Scientist: The target is an anti-sigma factor antagonist from unclassified Candidatus Rokubacteria, possibly one domain of it: MEIAVRRESSLIIVDMAGEIDVNAVARIRDTLGDLTKAASPQIVVNLTGATYIDSSGLGILMAARREALKGGGRLALCGMTKDVRMVLELTRLNKFFEIYDDEATARARFT

The starting antibody Fv is: VH: EVQLVESGGGLVQPGGSLRLSCAASGFTIIFRYVSWVRQAPGKGLEWVATINIRSGTTYYLDSVKGRFTISRDSSKNTLYLQMNSLRAEDTAVYYCAPGVNFLFPYWGQGTLVTVSS VL: DIQMTQSPSSLSASVGDRVTITCKASQNISFNTAWYQQKPGKAPKTLIYLAEFLFTGVPSRFSGSGSGTDFTLTISSLQPEDFATYFCLQTYSPPLTFGQGTKVEIK

The two are predicted to dock like this:
């Protein structure tokens, strides 16, 4: 699993690729923990490269969203693959997260 | 309709072997994980093993490592738990629990394994 | 290994009572907890996943809460069909571990 951070003005884009599972949790927690500590963090998690997500991955994204909201910011997801979308739909977290079809759409709503 | 049928339980002597089966039918395309969970008579639930059926990655309870093997027959949509070197403490009802991850939305009815002389 | 300490081990309550069952994890597991109901001779049924989300078909009198180490299952108004044993499960990482169970008896 690969994770990269892009900073564009006040918007932070976090690219995640591969399987978002128990093996990835520490790296995701460390990366998002720092980003969500900013004042009013504006975060888009780009899932275009994500091939799967499990309950560990869902849990860490839920925690990051909570911290972003606590700081007066927000966290959205974009670019979900078919398998990731099915997992969110099974768990009904597709209705919990702010979700966009792609990064361009998400950027438009954050600015 | 999702249906789960466990089979292969029975009475076996200590040191013996059994192979449990879990046959799934219906919509299972999003189930990447299958777990076995057991319950000794009058006791709580104990996780035994999980396989990620896409990657083949397996996880086992320490007390069963080297004795139990979880596997898949890709041609039959059937999961197996091969249990070798069985001990009295392995006596339990064994449940098959397919899931998206470590979430177990569906449970079979279980199959009883009794290990005694 | 992550331990889940469930309490109480048993309780008796009347129909209509509010019932609370707790689980404590030995380390921070974020929201990675599920709750199951099991009646005698039956397979477990899923009630709650990710600490707070009700599984499909579960009555709204059931609720879950918590994050980190402390998790709670609540039955707001106990019904006769709710007598059962309840288990929490940590879903954070293998080895997956259940709480020891809470037997709920109806007076």
């Amino acid at each position: 699993m690969e994770i990269a951070v892009r900073r564009e003005s006040s918007l932070i884009i976090v690219d995640m690729a591969g399987e978002i599972d128990v093996n990835a949790v520490a790296r995701i927690r460390d990366t998002l923990g720092d980003l969500t500590k900013a004042a009013s963090p504006q975060i888009v998690v780009n899932l275009t490269g994500a091939t799967y997500i499990d309950s560990s991955g869902l849990g860490i994204l839920m925690a990051a969203r909570r911290e972003a909201l606590k700081g007066g910011g927000r966290l959205a997801l974009c670019g979900m693959t078919k398998d990731v979308r099915m997992v969110l739909e099974l768990t009904r977290l597709n209705k919990f997260f702010e979700i966009y079809d792609d990064e361009a759409t998400a950027r438009a709503r954050f600015t | 309709e999702v249906q789960l049928v466990e089979s292969g339980g029975g009475l076996v002597q200590p040191g013996g072997s059994l192979r449990l089966s879990c046959a799934a039918s219906g919509f299972t395309i999003i189930f990447r994980y299958v777990s076995w969970v057991r319950q000794a008579p009058g006791k709580g639930l104990e996780w035994v093993a999980t396989i990620n059926i896409r990657s083949g990655t397996t996880y086992y309870l320490d007390s069963v490592k080297g004795r139990f093997t979880i596997s898949r027959d890709s041609s039959k949509n059937t999961l197996y738990l091969q249990m070798n070197s069985l001990r009295a403490e392995d006596t339990a009802v064994y449940y098959c629990a397919p899931g998206v991850n470590f979430l177990f939305p569906y449970w079979g009815q279980g199959t009883l394994v009794t290990v005694s002389s | 290994d992550i331990q889940m300490t469930q309490s109480p081990s048993s309780l008796s309550a009347s129909v209509g009572d509010r019932v609370t069952i707790t689980c404590k994890a030995s380390q921070n597991i974020s929201f990675n907890t599920a709750w199951y109901q099991q009646k005698p001779g039956k397979a477990p049924k899923t009630l709650i996943y990710l600490a707070e989300f009700l599984f499909t078909g579960v009555p709204s009198r059931f609720s879950g809460s918590g994050s980190g180490t402390d998790f709670t299952l609540t039955i707001s108004s106990l019904q006769p069909e709710d007598f059962a044993t309840y288990f929490c499960l940590q879903t954070y990482s293998p080895p997956l571990t259940f709480g020891q169970g809470t037997k709920v008896e109806i007076k």

Colleague: Every structure and binding outcome here comes from computational prediction, not measurement.

Scientist: Numbering each chain sequentially, how does binding shift, if at all, with heavy I30T?

Colleague: It shifts downward in the prediction. Heavy I30, in CDR-H1, packs against target M86 and L90, while the variant has no reliable pose. Threonine is probably too small and polar for that greasy patch.

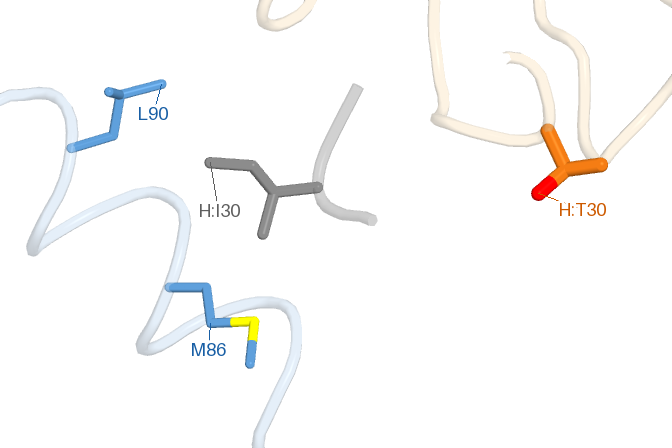
Heavy I30T laid onto the earlier pose near target M86 and L90, with the old side chain gray, the new orange and target residues blue. These views use one predicted model apiece and draw its polar contacts as dashes; a bond that most other predictions lack is treated as absent in the text.

Scientist: Is binding diminished with light N32T?

Colleague: No, it is predicted to be about the same. This CDR-L1 asparagine only grazes target S55 and S56, and threonine makes no lasting contact, so little seems at stake. The starting design stays.

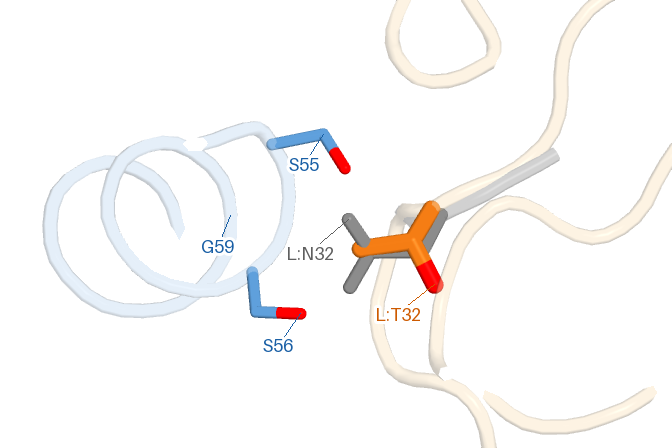
Light N32T near target S55, S56 and G59.

Scientist: Is light F31Q better, worse or the same as the current lead?

Colleague: Worse, as modelled. The CDR-L1 ring lies against target M62, A63 and R66, and with glutamine the pose becomes uncertain. That helical surface probably prefers a flat, nonpolar partner.

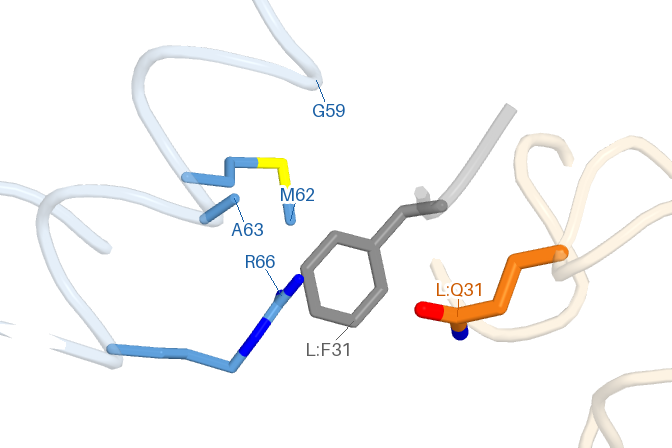
Light F31Q near target M62, A63 and R66.

Scientist: Would heavy R32Y + light L50K improve our hit?

Colleague: No, a predicted setback, with no dependable pose. Heavy R32 forms a salt bridge with target E19 and packs on target Y52, while light L50, in CDR-L2, meets target L58 and M62. Removing a paired charge or adding one among hydrophobic residues could each hurt.

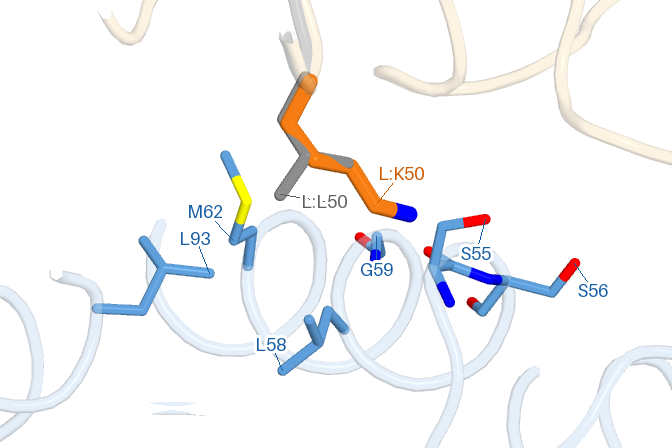
Light L50K laid onto the earlier pose near target L58, M62 and L93.

Scientist: How does binding shift with light N32S + F53L?

Colleague: Downward, by prediction, and the pose is unsettled. Light N32 makes little contact, but light F53, in CDR-L2, nestles against target M62, L93 and F96. Leucine may fill that space poorly, though the edits aren't separated.

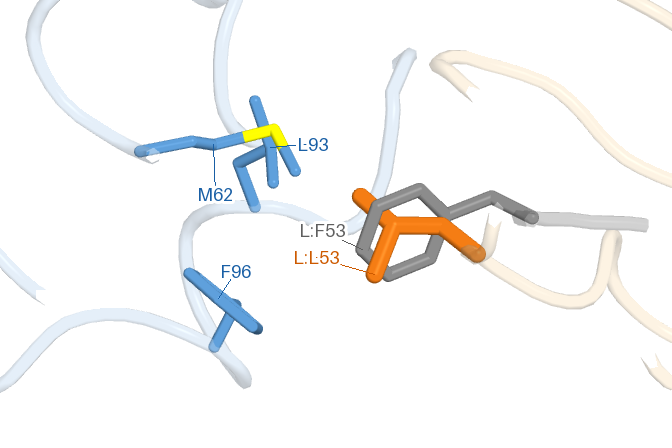
Light F53L near target M62, L93 and F96.

Scientist: Does heavy F102L + light S30Y diminish binding?

Colleague: No, predicted binding is greatly enhanced. Heavy 102, in CDR-H3, just brushes target S55 either way. Light S30 skims target G59 and A63, whereas tyrosine reaches target R29 and I60 and packs there. The added surface may help, but the gain belongs to the pair, which becomes the current lead.

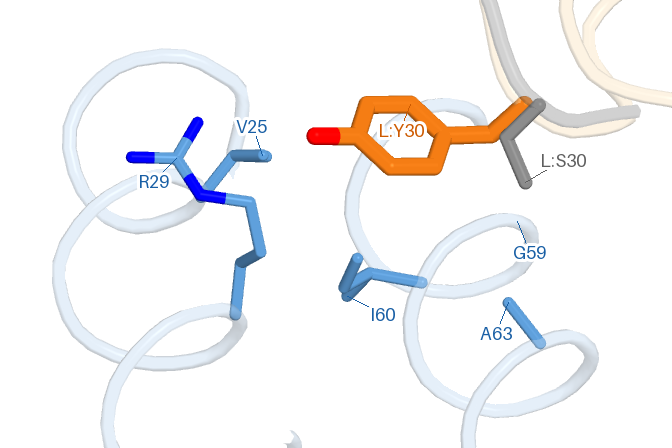
Light S30Y near target R29, G59, I60 and A63.

Scientist: How does heavy N101G + light T91H compare with the current lead?

Colleague: Better in the model, and both are kept. Glycine largely gives up the CDR-H3 asparagine's packing on target D54 and S55 and its hydrogen bond to that serine's backbone. In CDR-L3, histidine bonds to target S55 through its side chain, where threonine used its backbone.

Light N32 also gains a bond to the target S55 backbone and heavy F31 packs on target L90, while heavy V100 loses its bond to target Y52. Together, the edits may let the loops settle more comfortably.

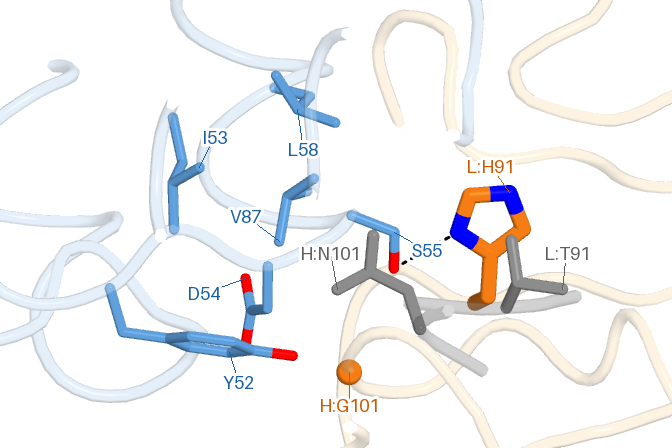
Heavy N101G + light T91H near target Y52, D54 and S55.

Scientist: Would swapping to light F31N + L50T be an improvement?

Colleague: No, a large predicted setback, leaving no trustworthy pose. Light F31 covers target M62, A63 and R66, and light L50 covers target L58, M62 and L93. Smaller, polar replacements probably leave this mostly nonpolar surface exposed.

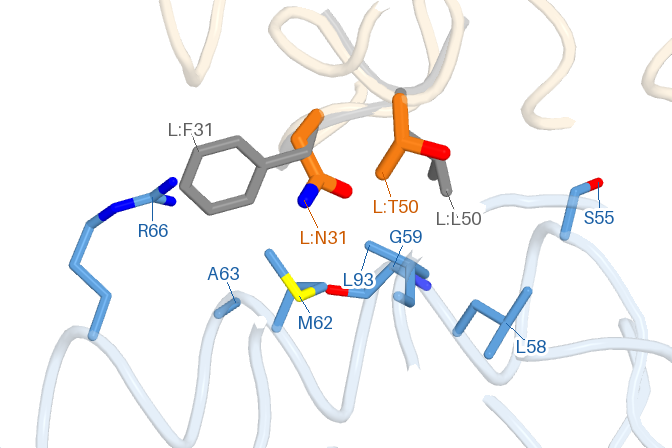
Light F31N + L50T near target L58, M62, A63, R66 and L93.

Scientist: Which way does light P94L move binding, if at all?

Colleague: Upward in the prediction, so it joins the current lead. Both residues hardly reach target V22 from CDR-L3, so direct contact doesn't explain it. Elsewhere, heavy R32 gains a hydrogen bond to the target T51 backbone and heavy N52 to target E19, while heavy Y33 loses its bond to target D54. Light N32 switches from the backbone of target S55 to that of S56. Removing proline may let the loop relax.

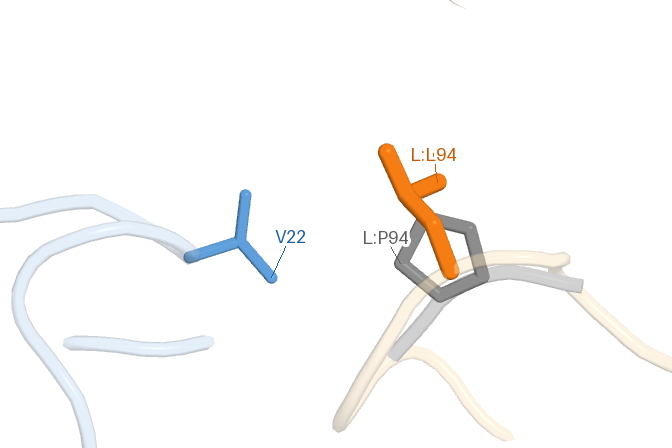
Light P94L near target V22.

Scientist: Is binding diminished with light F53M?

Colleague: Yes, predicted binding falls. Methionine packs on target R92 and L93 but gives up the ring's contacts with target M62 and F96, and light N32 loses its bond to target S56. Being hydrophobic seems insufficient here without the ring's shape.

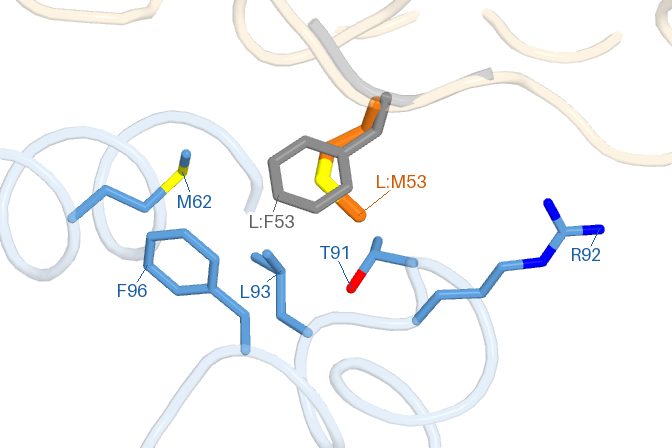
Light F53M near target M62, R92, L93 and F96.

Scientist: Is light N32Q better, worse or the same?

Colleague: Far worse, as computed. Asparagine now bonds to the target S56 backbone, while glutamine only grazes target S55, S56 and G59. Heavy R32 also loses a salt bridge with target D83, and heavy N52 its bond to target E19. Threonine was tolerated before light N32 had a bond to lose, but a longer side chain probably misfits.

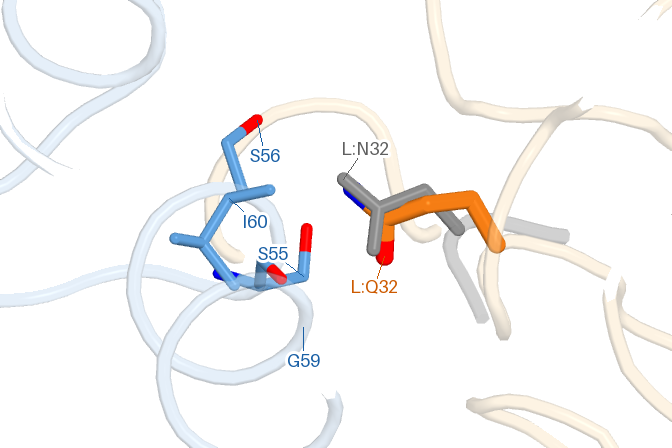
Light N32Q near target S55, S56 and G59.

Scientist: Would light L94I improve our hit?

Colleague: No, it's predicted to be a lateral change. Isoleucine packs on target V22, which leucine only brushes, yet the closer contact brings no clear benefit. Leucine stays.

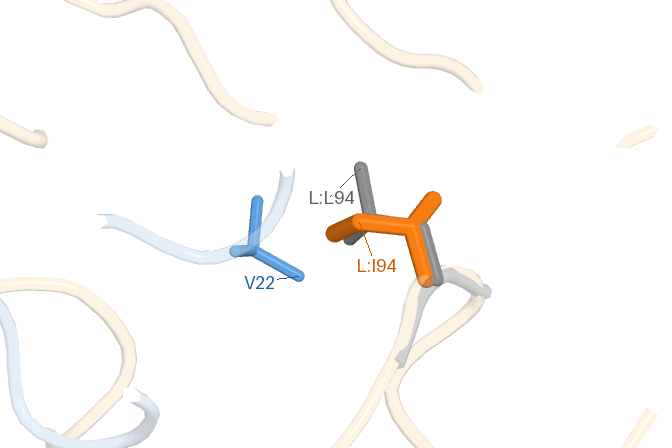
Light L94I near target V22.

Scientist: How does binding shift with light L50V + F53S?

Colleague: Sharply downward in the model. Valine keeps leucine's contacts with target L58, M62 and L93. Serine still touches target L93 and bonds to the target T91 backbone, but abandons target M62 and F96. Light Y49 loses its own bond to target T91, and a new salt bridge from light E52 to target R66 doesn't compensate. Losing the ring fits the light F53M result, though valine may contribute.

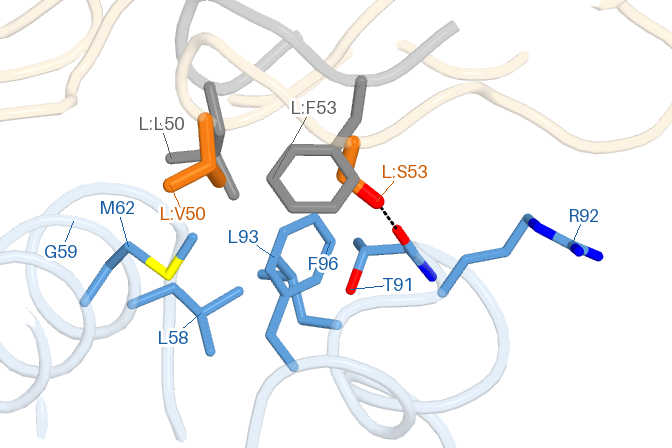
Light L50V + F53S near target L58, M62, T91, L93 and F96.

Scientist: Does light F31W + H91L diminish binding?

Colleague: Yes, greatly, according to the prediction. Tryptophan packs on target G59 and I60 instead of M62, A63 and R66, while leucine loses histidine's hydrogen bonds to target S55 and S56. The pose shifts, and heavy R32 parts from target T51 and D83. Excess bulk, lost polarity or both could be responsible.

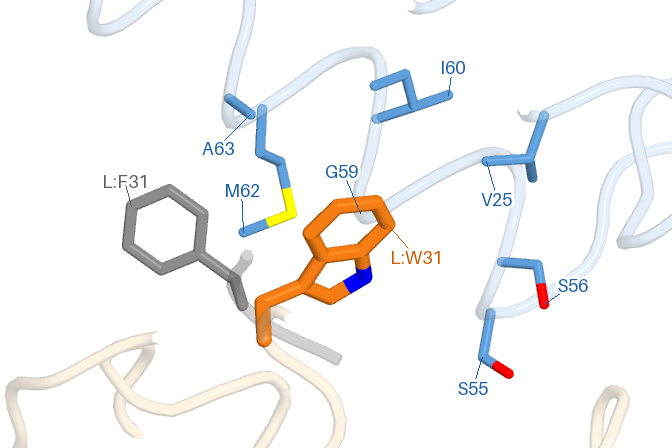
Light F31W near target G59, I60, M62 and A63.

Scientist: Where does heavy I29S + L102F stand against the current lead?

Colleague: It is predicted to be better, and both edits are kept. In CDR-H1, isoleucine has no stable contact, whereas serine's hydroxyl bonds to target D83, which heavy I30 now packs against too. The restored phenylalanine, like leucine, packs on target V22 and bonds through its backbone to target S55. The new polar contact is a plausible reason, but it isn't tested alone.

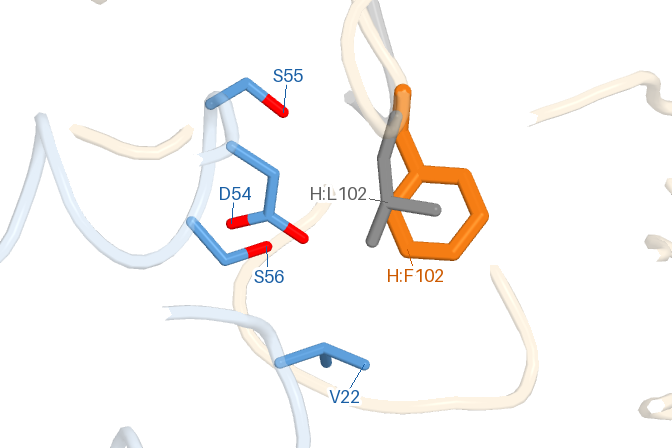
Heavy L102F near target V22, D54 and S55.

Scientist: Which design is best overall?

Colleague: That last one, carrying heavy I29S + N101G and light S30Y + T91H + P94L. It has a confidently modelled interface and is predicted to bind far better than the start: VH: EVQLVESGGGLVQPGGSLRLSCAASGFTSIFRYVSWVRQAPGKGLEWVATINIRSGTTYYLDSVKGRFTISRDSSKNTLYLQMNSLRAEDTAVYYCAPGVGFLFPYWGQGTLVTVSS VL: DIQMTQSPSSLSASVGDRVTITCKASQNIYFNTAWYQQKPGKAPKTLIYLAEFLFTGVPSRFSGSGSGTDFTLTISSLQPEDFATYFCLQHYSLPLTFGQGTKVEIK

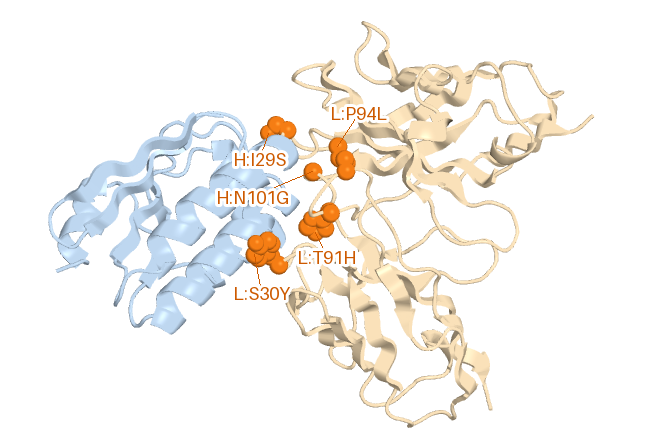
The final complex, with the target pale blue, the binder pale orange and side chains that differ from the start as orange spheres.

Scientist: So what does this target want from a binder?

Colleague: The predictions favor hydrophobic cover on its helices: phenylalanines at light 31 and 53 and leucine at light 50 around target M62, and isoleucine at heavy 30 against target M86 and L90. They also favor a short amide at light 32 for the target S56 backbone, and a non-proline aliphatic residue at light 94.

With support only from paired edits, they favor tyrosine at light 30 toward target R29 and I60, histidine at light 91 with glycine at heavy 101 near target S55, serine at heavy 29 for target D83, and arginine at heavy 32 for target E19 and D83.

They argue against making the hydrophobic anchors smaller or polar, removing the ring at light 53, or lengthening light 32.